Client: What surface of the target does the binder cover?

Consultant: A mostly helical patch, with its neighboring loops, on UPF0102 protein E2O51_02300 from a Gammaproteobacteria bacterium. All structures and binding outcomes here come from computation rather than measurement.

Client: The target sequence, possibly one domain of the protein, is MTRQASGHSWEAVARDYLQTRGLRILKQRYRCRLGELDLVCSDGATIVIVEVRARKKGSLASAIESVDRKKRRKIIMATQHLLMCNPQWNTQPLRFDVFAVSDIDTTTPQFQWMQNAFDAD

The starting minibinder, 84 residues long, is SEEELRRMFRRALKFLRDLLEFLLENDDDEIDEDEIEILIEAAERLIELRRRFADSPPPEYQEAFDRFEEFLEKLSNGSPFPFQ

Structure prediction before any mutation:
């Protein structure tokens, strides 16, 4: 997520979308010294960490470019901290997804949910 | 279960190793107290999980814990940053 000041509408949109697709929301906007997580969800037994990325219409950047190596490292570190602090989740499988929102300055934003967008290893 | 316990142990080991690498990567900055507390918690969790196994610890566990103890020793001796 490149938007910092409000952090509200696109994460909420992603949350609502994912809930209609069967995910359960466990935490929102988890923060620690090591990084932050937009959405912490479950898909059955699997813990799903979802990074929300919002972009304006006409952007040429790809979804892969939007979550670079430094960002992935911070997401992974924050996730490790989350699991240490929540042992009930630390026994379950883990997955990292990206939820991309494009055309955010229009009345018809577009969504792309990329499951297993990157690995922790 | 045993599978769940091994998963937790593997994650705790990985977290300690990743955290040590992360904290040592930035030699220019002083490690802040909150980060050190997270490191200590990660080590304590790993020790707790280790005690649940009868087997000898894998080499990766011993190496990571030795490095963690060395790091803390250098920090307590007044070194501003016990980096390598």
């Amino acid at each position: 997520m490149t938007r910092q000041a409000s952090g509200h509408s696109w994460e909420a949109v992603a949350r609502d979308y994912l809930q209609t697709r069967g995910l359960r929301i466990l935490k929102q906007r988890y923060r620690c010294r090591l990084g932050e997580l937009d959405l912490v969800c479950s898909d059955g037994a699997t813990i799903v960490i979802v990074e929300v990325r919002a972009r304006k219409k006409g952007s040429l950047a790809s979804a892969i470019e939007s979550v670079d190596r430094k960002k992935r490292r911070k997401i992974i570190m924050a996730t490790q901290h989350l699991l240490m602090c929540n042992p009930q989740w630390n026994t379950q499988p883990l997955r990292f997804d990206v939820f991309a929102v494009s055309d955010i300055d229009t009345t018809t934003p577009q969504f792309q949910w990329m499951q297993n967008a990157f690995d922790a290893d | 279960s045993e599978e769940e316990l091994r998963r937790m142990f593997r994650r705790a080991l990985k977290f300690l190793r990743d955290l040590l690498e992360f904290l040592l990567e930035n030699d220019d900055d002083e490690i802040d107290e909150d980060e050190i507390e997270i490191l200590i918690e990660a080590a304590e969790r790993l020790i707790e999980l280790r005690r649940r196994f009868a087997d000898s610890p894998p080499p990766e566990y011993q190496e990571a814990f030795d490095r963690f103890e060395e790091f803390l020793e250098k920090l307590s001796n007044g070194s501003p940053f016990p980096f390598q």

How is it positioned?

Consultant: Its first helix runs along target Arg73, Met77, Gln80 and Met84 and reaches the loop around Thr91. Its second helix lies by target Arg33, Leu34 and His81. Each candidate is compared with the reference, meaning the best design so far.

Client: So if I introduce p.Arg52Gln, does binding go down?

Consultant: No, predicted binding goes up, and this candidate becomes the reference. Binder position 52, in the second helix, makes no lasting target contact as either arginine or glutamine. Elsewhere, binder Lys14 gains a hydrogen bond to the backbone of target Ala120, so any benefit is presumably indirect.

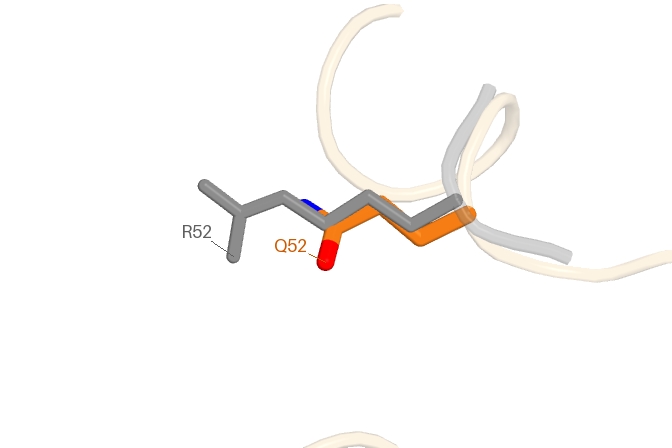
Binder substitution p.Arg52Gln, old side chain in gray and new in orange, with no target residue near enough to appear in the blue used for the target. Dashes in these pictures mark polar contacts in a single prediction; the discussion ignores those that don't recur across predictions.

Client: How would binding shift with p.Arg45Met?

Consultant: It would likely weaken sharply, so Arg45 stays. Both side chains rest against target Met84 from the second helix, and the contacts don't explain the loss.

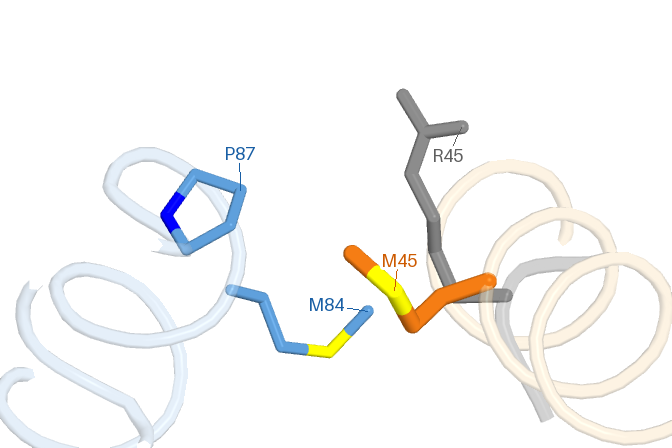
Binder substitution p.Arg45Met with target Met84 and Pro87.

Client: Is p.Arg7Ile likely to hurt the interaction?

Consultant: No, it is predicted to help, and it joins p.Arg52Gln in the reference. Arg7, in the binder's first helix, hydrogen-bonds to the backbone of target Thr91 and lies against Gln92 and Pro93. Isoleucine trades these for packing against Thr91, while binder Arg11 gains contact with target Asn90 and binder Glu41 eases off Met84. A compact side chain may fit well beside threonine's methyl group, though the gain could also come from the shifts elsewhere.

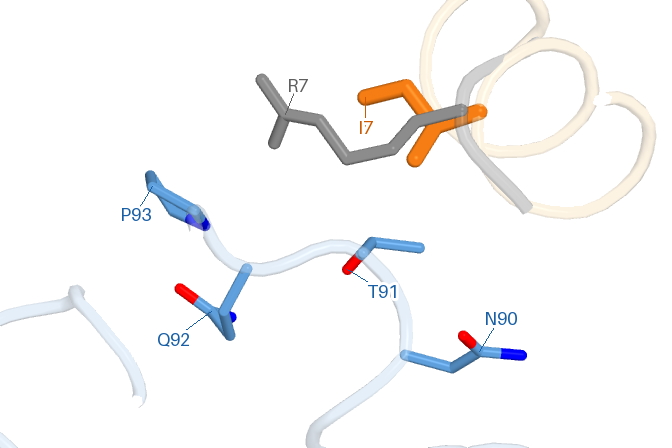
Binder substitution p.Arg7Ile with target Asn90, Thr91, Gln92 and Pro93.

Client: Would you expect p.Glu4Asp/p.Ile7Arg/p.Glu21Asp to help the binder engage the target?

Consultant: No, predicted engagement seems unaffected, and the reference stands. All three sit in the first helix. Position 4 still touches target Thr91, and position 21 still only grazes Arg73. Arg7 recovers its hydrogen bond to the Thr91 backbone, while binder Arg11 loses its packing against Asn90. Effects may offset each other, but the result cautions against treating isoleucine as essential.

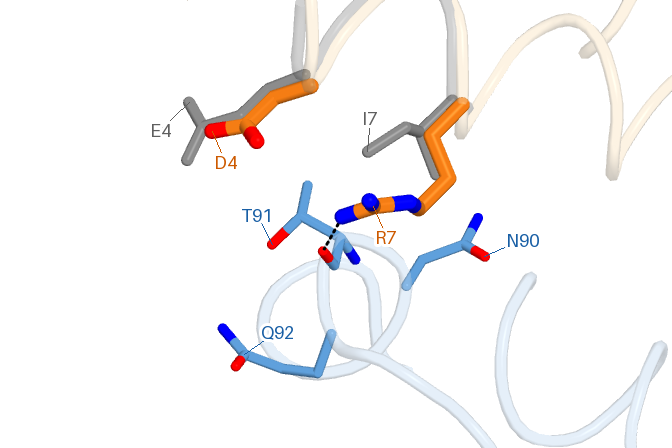
Binder substitutions p.Ile7Arg and p.Glu4Asp with target Asn90, Thr91 and Gln92.

Client: If I introduce p.Phe15Met/p.Glu21Arg/p.Ile38Val, does binding go down?

Consultant: Yes, predicted binding drops steeply, and the candidate is set aside. It has no reliable bound arrangement, so its contacts can't be read. In the reference, binder Phe15 reaches from the first helix to target Leu34, Gln80, His81 and Met84, and Ile38 meets Leu34 and His81 from the second. Losing the ring and trimming the isoleucine could hollow out this shared core, and Arg21 could repel target Arg73. No single substitution can be blamed.

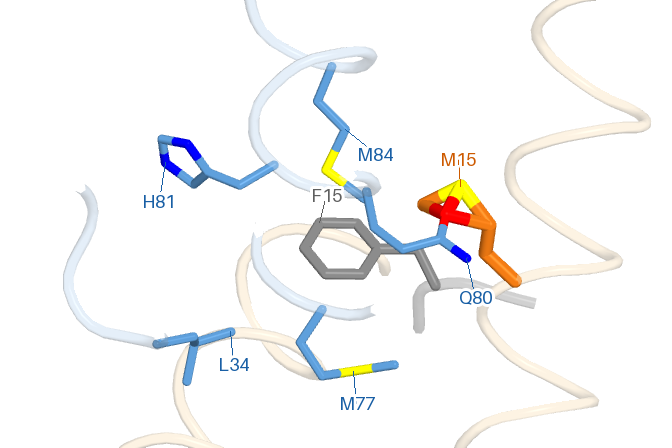
Binder substitution p.Phe15Met with target Leu34, Met77, Gln80, His81 and Met84.

Client: How would binding shift if the binder took on p.Phe15Ala/p.Asp18Asn/p.Ala42Leu?

Consultant: It would likely weaken greatly, so the reference is unchanged. Again the prediction settles on no trustworthy placement. Alanine removes the Phe15 ring, asparagine alters the first-helix residue that hydrogen-bonds to target Gln80, and leucine adds bulk in the second helix where Ala42 just brushes Met84. Phe15 is a plausible suspect, since both triple substitutions that remove it fare badly, but neither isolates it.

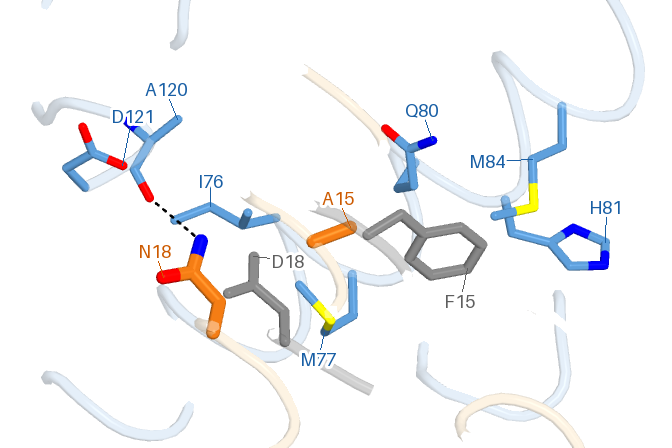
Binder substitutions p.Phe15Ala and p.Asp18Asn with target residues including Met77, Gln80, His81 and Met84.

Client: Is p.Asp34Trp likely to hurt the interaction?

Consultant: Yes, it likely hurts, and Asp34 is kept. This binder aspartate, early in the second helix, lies against target Arg33 and forms a salt bridge with it. Tryptophan touches both Arg33 and Leu34 but cannot pair charges, and the salt bridge from binder Asp32 to Arg33 disappears too. The added nonpolar contact apparently doesn't repay the lost ion pairing.

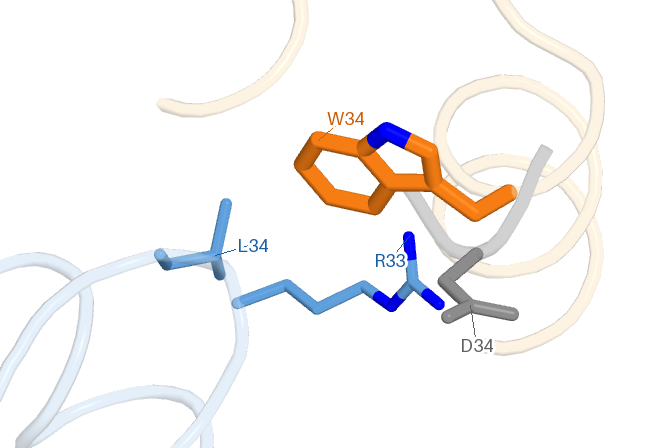
Binder substitution p.Asp34Trp with target Arg33 and Leu34.

Client: Would you expect p.Ile7Thr to help?

Consultant: No, engagement looks about the same in the prediction, so Ile7 remains. Threonine packs against target Thr91 as isoleucine does. Both branch close to the backbone, which may be enough for this contact even when the side chain is partly polar.

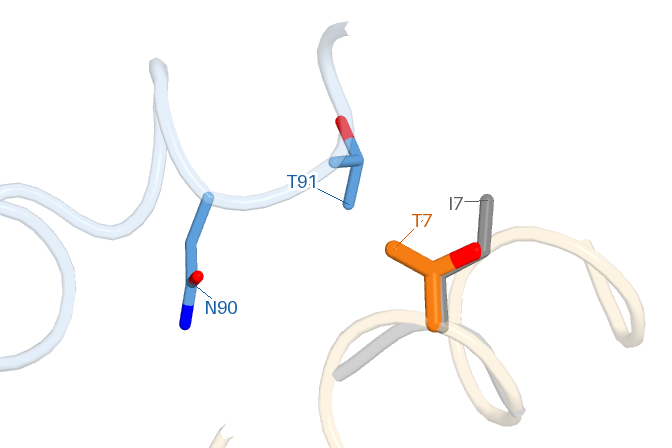
Binder substitution p.Ile7Thr with target Asn90 and Thr91.

Client: And if I introduce p.Glu4Ala, does binding go down?

Consultant: No, predicted binding holds steady, and the reference keeps Glu4. Alanine still touches target Thr91 from the start of the first helix. Aspartate does too, suggesting that this contact needs neither length nor charge.

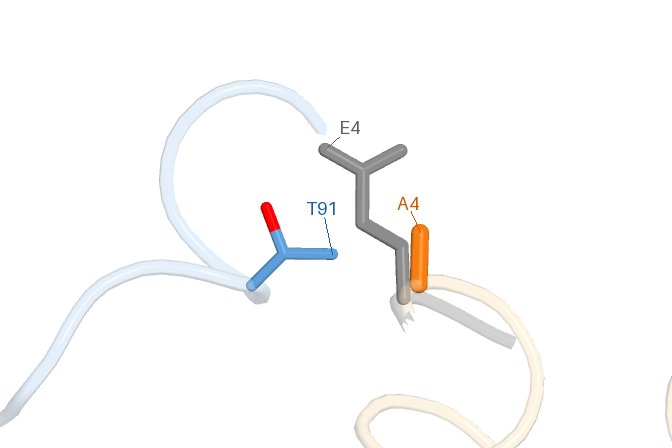
Binder substitution p.Glu4Ala with target Thr91.

Client: How would binding shift with p.Arg45Tyr?

Consultant: It would probably not shift, so Arg45 stays. In the current reference, that arginine packs against target Met84 and hydrogen-bonds to its backbone. Tyrosine keeps the packing and bonds to target Asn90 instead. Given methionine's poor showing, this position may need a long side chain with a hydrogen-bonding tip, though not necessarily a charge.

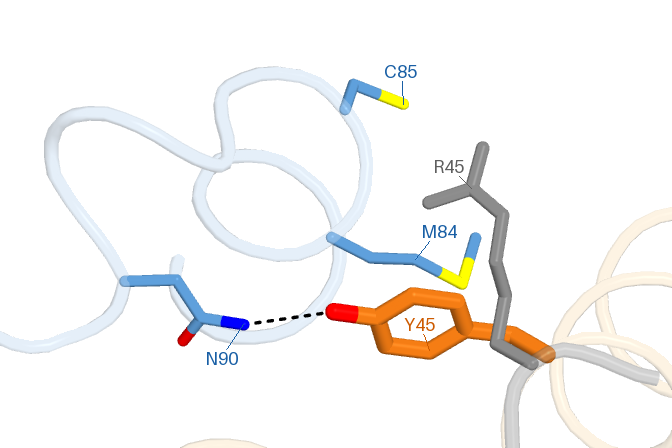
Binder substitution p.Arg45Tyr with target Met84, Cys85 and Asn90.

Client: Is p.Glu70Lys likely to hurt the interaction?

Consultant: No, the predicted interaction stays about the same, and the substitution isn't adopted. Position 70 is in the binder's third helix, where neither residue keeps contact with the target. That probably explains why reversing the charge matters so little.

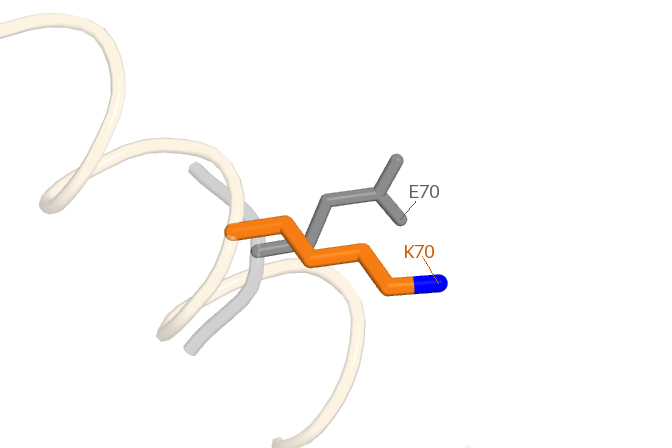
Binder substitution p.Glu70Lys, with no target residue near enough to be drawn.

Client: Would you expect p.Ile38Glu to help the binder engage?

Consultant: No, it should hinder predicted engagement severely, so Ile38 is retained. Isoleucine nestles against target Leu34 and His81, whereas the glutamate candidate has no dependable bound structure. Burying a carboxylate beside leucine would strip it of water, a likely cost. This time the substitution stands alone, so position 38 itself is implicated.

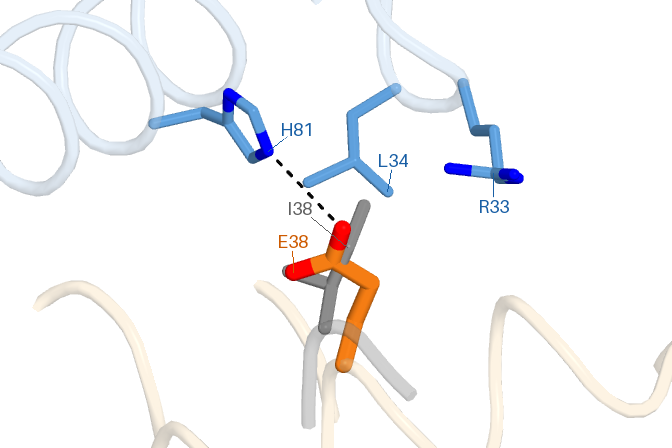
Binder substitution p.Ile38Glu with target Arg33, Leu34 and His81.

Client: If I introduce p.Leu19Phe, does binding go down?

Consultant: Yes, predicted binding falls a long way, and Leu19 stays. Both residues contact target Leu34 from the first helix, but with phenylalanine present, binder Phe22 loses its packing against target Arg73. The larger ring may crowd its neighbor, so being hydrophobic seems insufficient without the matching shape.

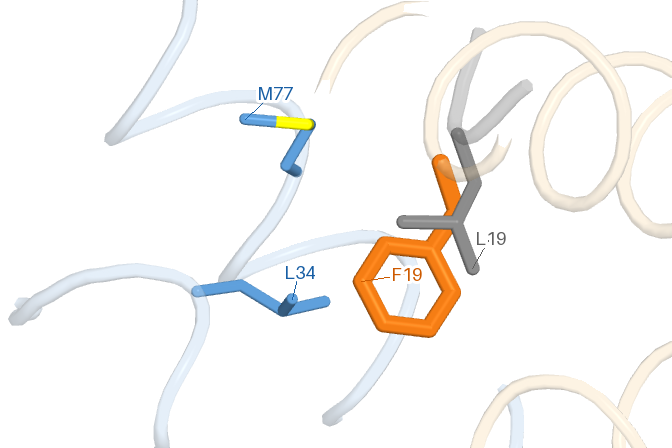
Binder substitution p.Leu19Phe with target Leu34 and Met77.

Client: How would binding shift with p.Glu41Gln?

Consultant: It would probably stay where it is, as does the reference. Either side chain only skims target Met84 from the second helix, so the charge seems to contribute little.

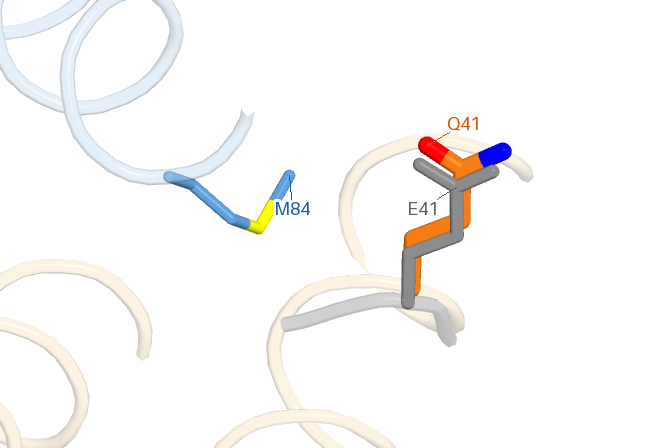
Binder substitution p.Glu41Gln with target Met84.

Client: Is p.Asp18Leu likely to hurt the interaction?

Consultant: Yes, it is expected to hurt, so Asp18 is kept. Aspartate accepts a hydrogen bond from target Gln80. Leucine cannot, and it makes only glancing contact with target Ile76 and Met77. Binder Lys14 gains packing against target Ala120, but that apparently doesn't replace the polar bond.

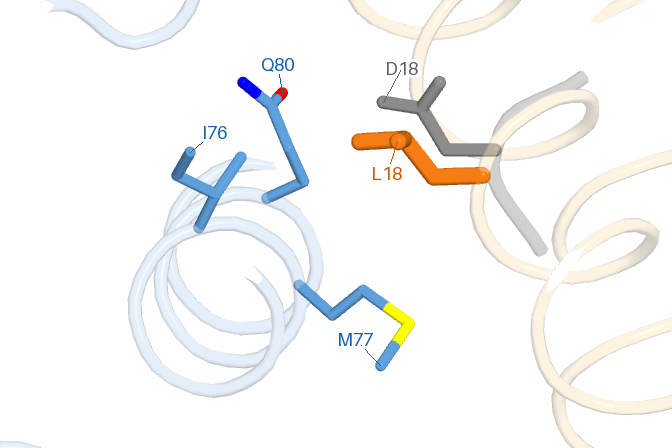
Binder substitution p.Asp18Leu with target Ile76, Met77 and Gln80.

Client: Would you expect p.Phe22Trp/p.Glu35Phe/p.Glu41Gln to help?

Consultant: Yes, it should help predicted engagement, and this candidate becomes the reference. Trp22, in the first helix, keeps phenylalanine's contacts with target Arg73 and Met77, using a broader ring. In the second helix, Glu35 hardly reaches target Arg33 and Leu34, whereas Phe35 packs against Leu34. Gln41 still only skims Met84. Target Arg33 also gains a hydrogen bond from the backbone of binder Glu30 and packing from binder Ile38. Since p.Glu41Gln alone changes little, the aromatic substitutions are the likelier contributors, perhaps by covering more nonpolar surface, but their effects can't be separated.

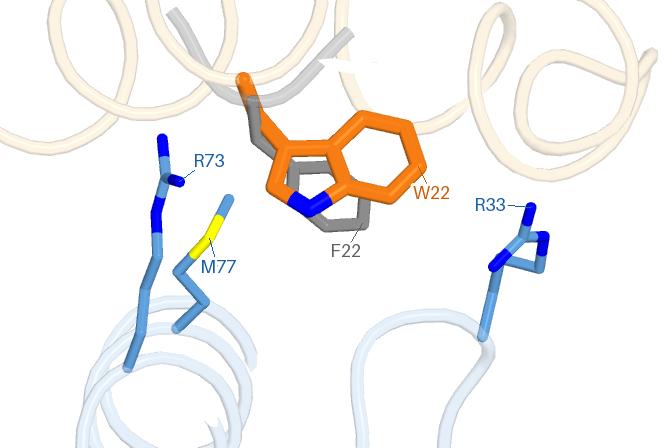
Binder substitution p.Phe22Trp with target Arg33, Arg73 and Met77.

Client: Which design is best overall?

Consultant: That last candidate, which carries p.Arg7Ile/p.Phe22Trp/p.Glu35Phe/p.Glu41Gln/p.Arg52Gln. It is predicted to bind far better than the starting design, and its interface is modelled with confidence.

Its sequence is SEEELRIMFRRALKFLRDLLEWLLENDDDEIDEDFIEILIQAAERLIELRRQFADSPPPEYQEAFDRFEEFLEKLSNGSPFPFQ

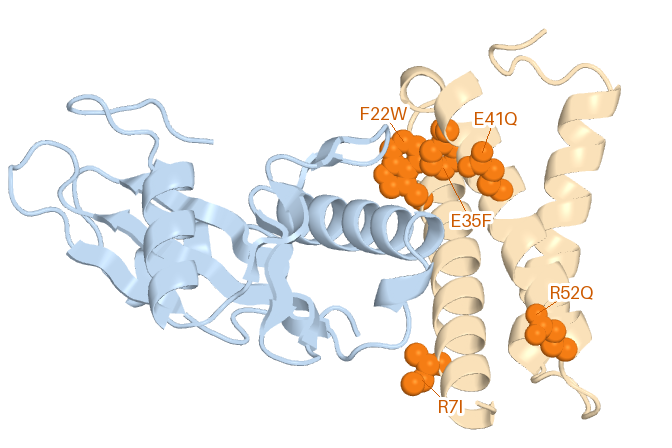
The whole final complex, with the target in pale blue, the binder in pale orange and side chains that differ from the start as orange spheres.

Client: What does this target want from a binder?

Consultant: The predictions favor a closely fitted hydrophobic core over target Leu34, Met77, His81 and Met84. Binder Leu19 and Ile38 have direct support, while the aromatic rings of Phe15, Trp22 and Phe35 are supported only by combined substitutions.

Around that core, they favor polar partners: acidic binder residues at 32 and 34 for target Arg33, Asp18 for Gln80, and arginine or tyrosine at 45 beside Met84. Binder Arg11 bonds to the backbone of target Asn90 and Gln92, and Glu25 pairs with Arg73, though neither is varied here. Isoleucine or threonine suits binder position 7, and positions 4, 41 and 70 tolerate the changes tried.

The predictions argue against a negative charge at 38, a bulkier ring at 19, methionine at 45, and trading the polar contacts of 18 or 34 for hydrophobic bulk. Replacing Phe15 also looks risky.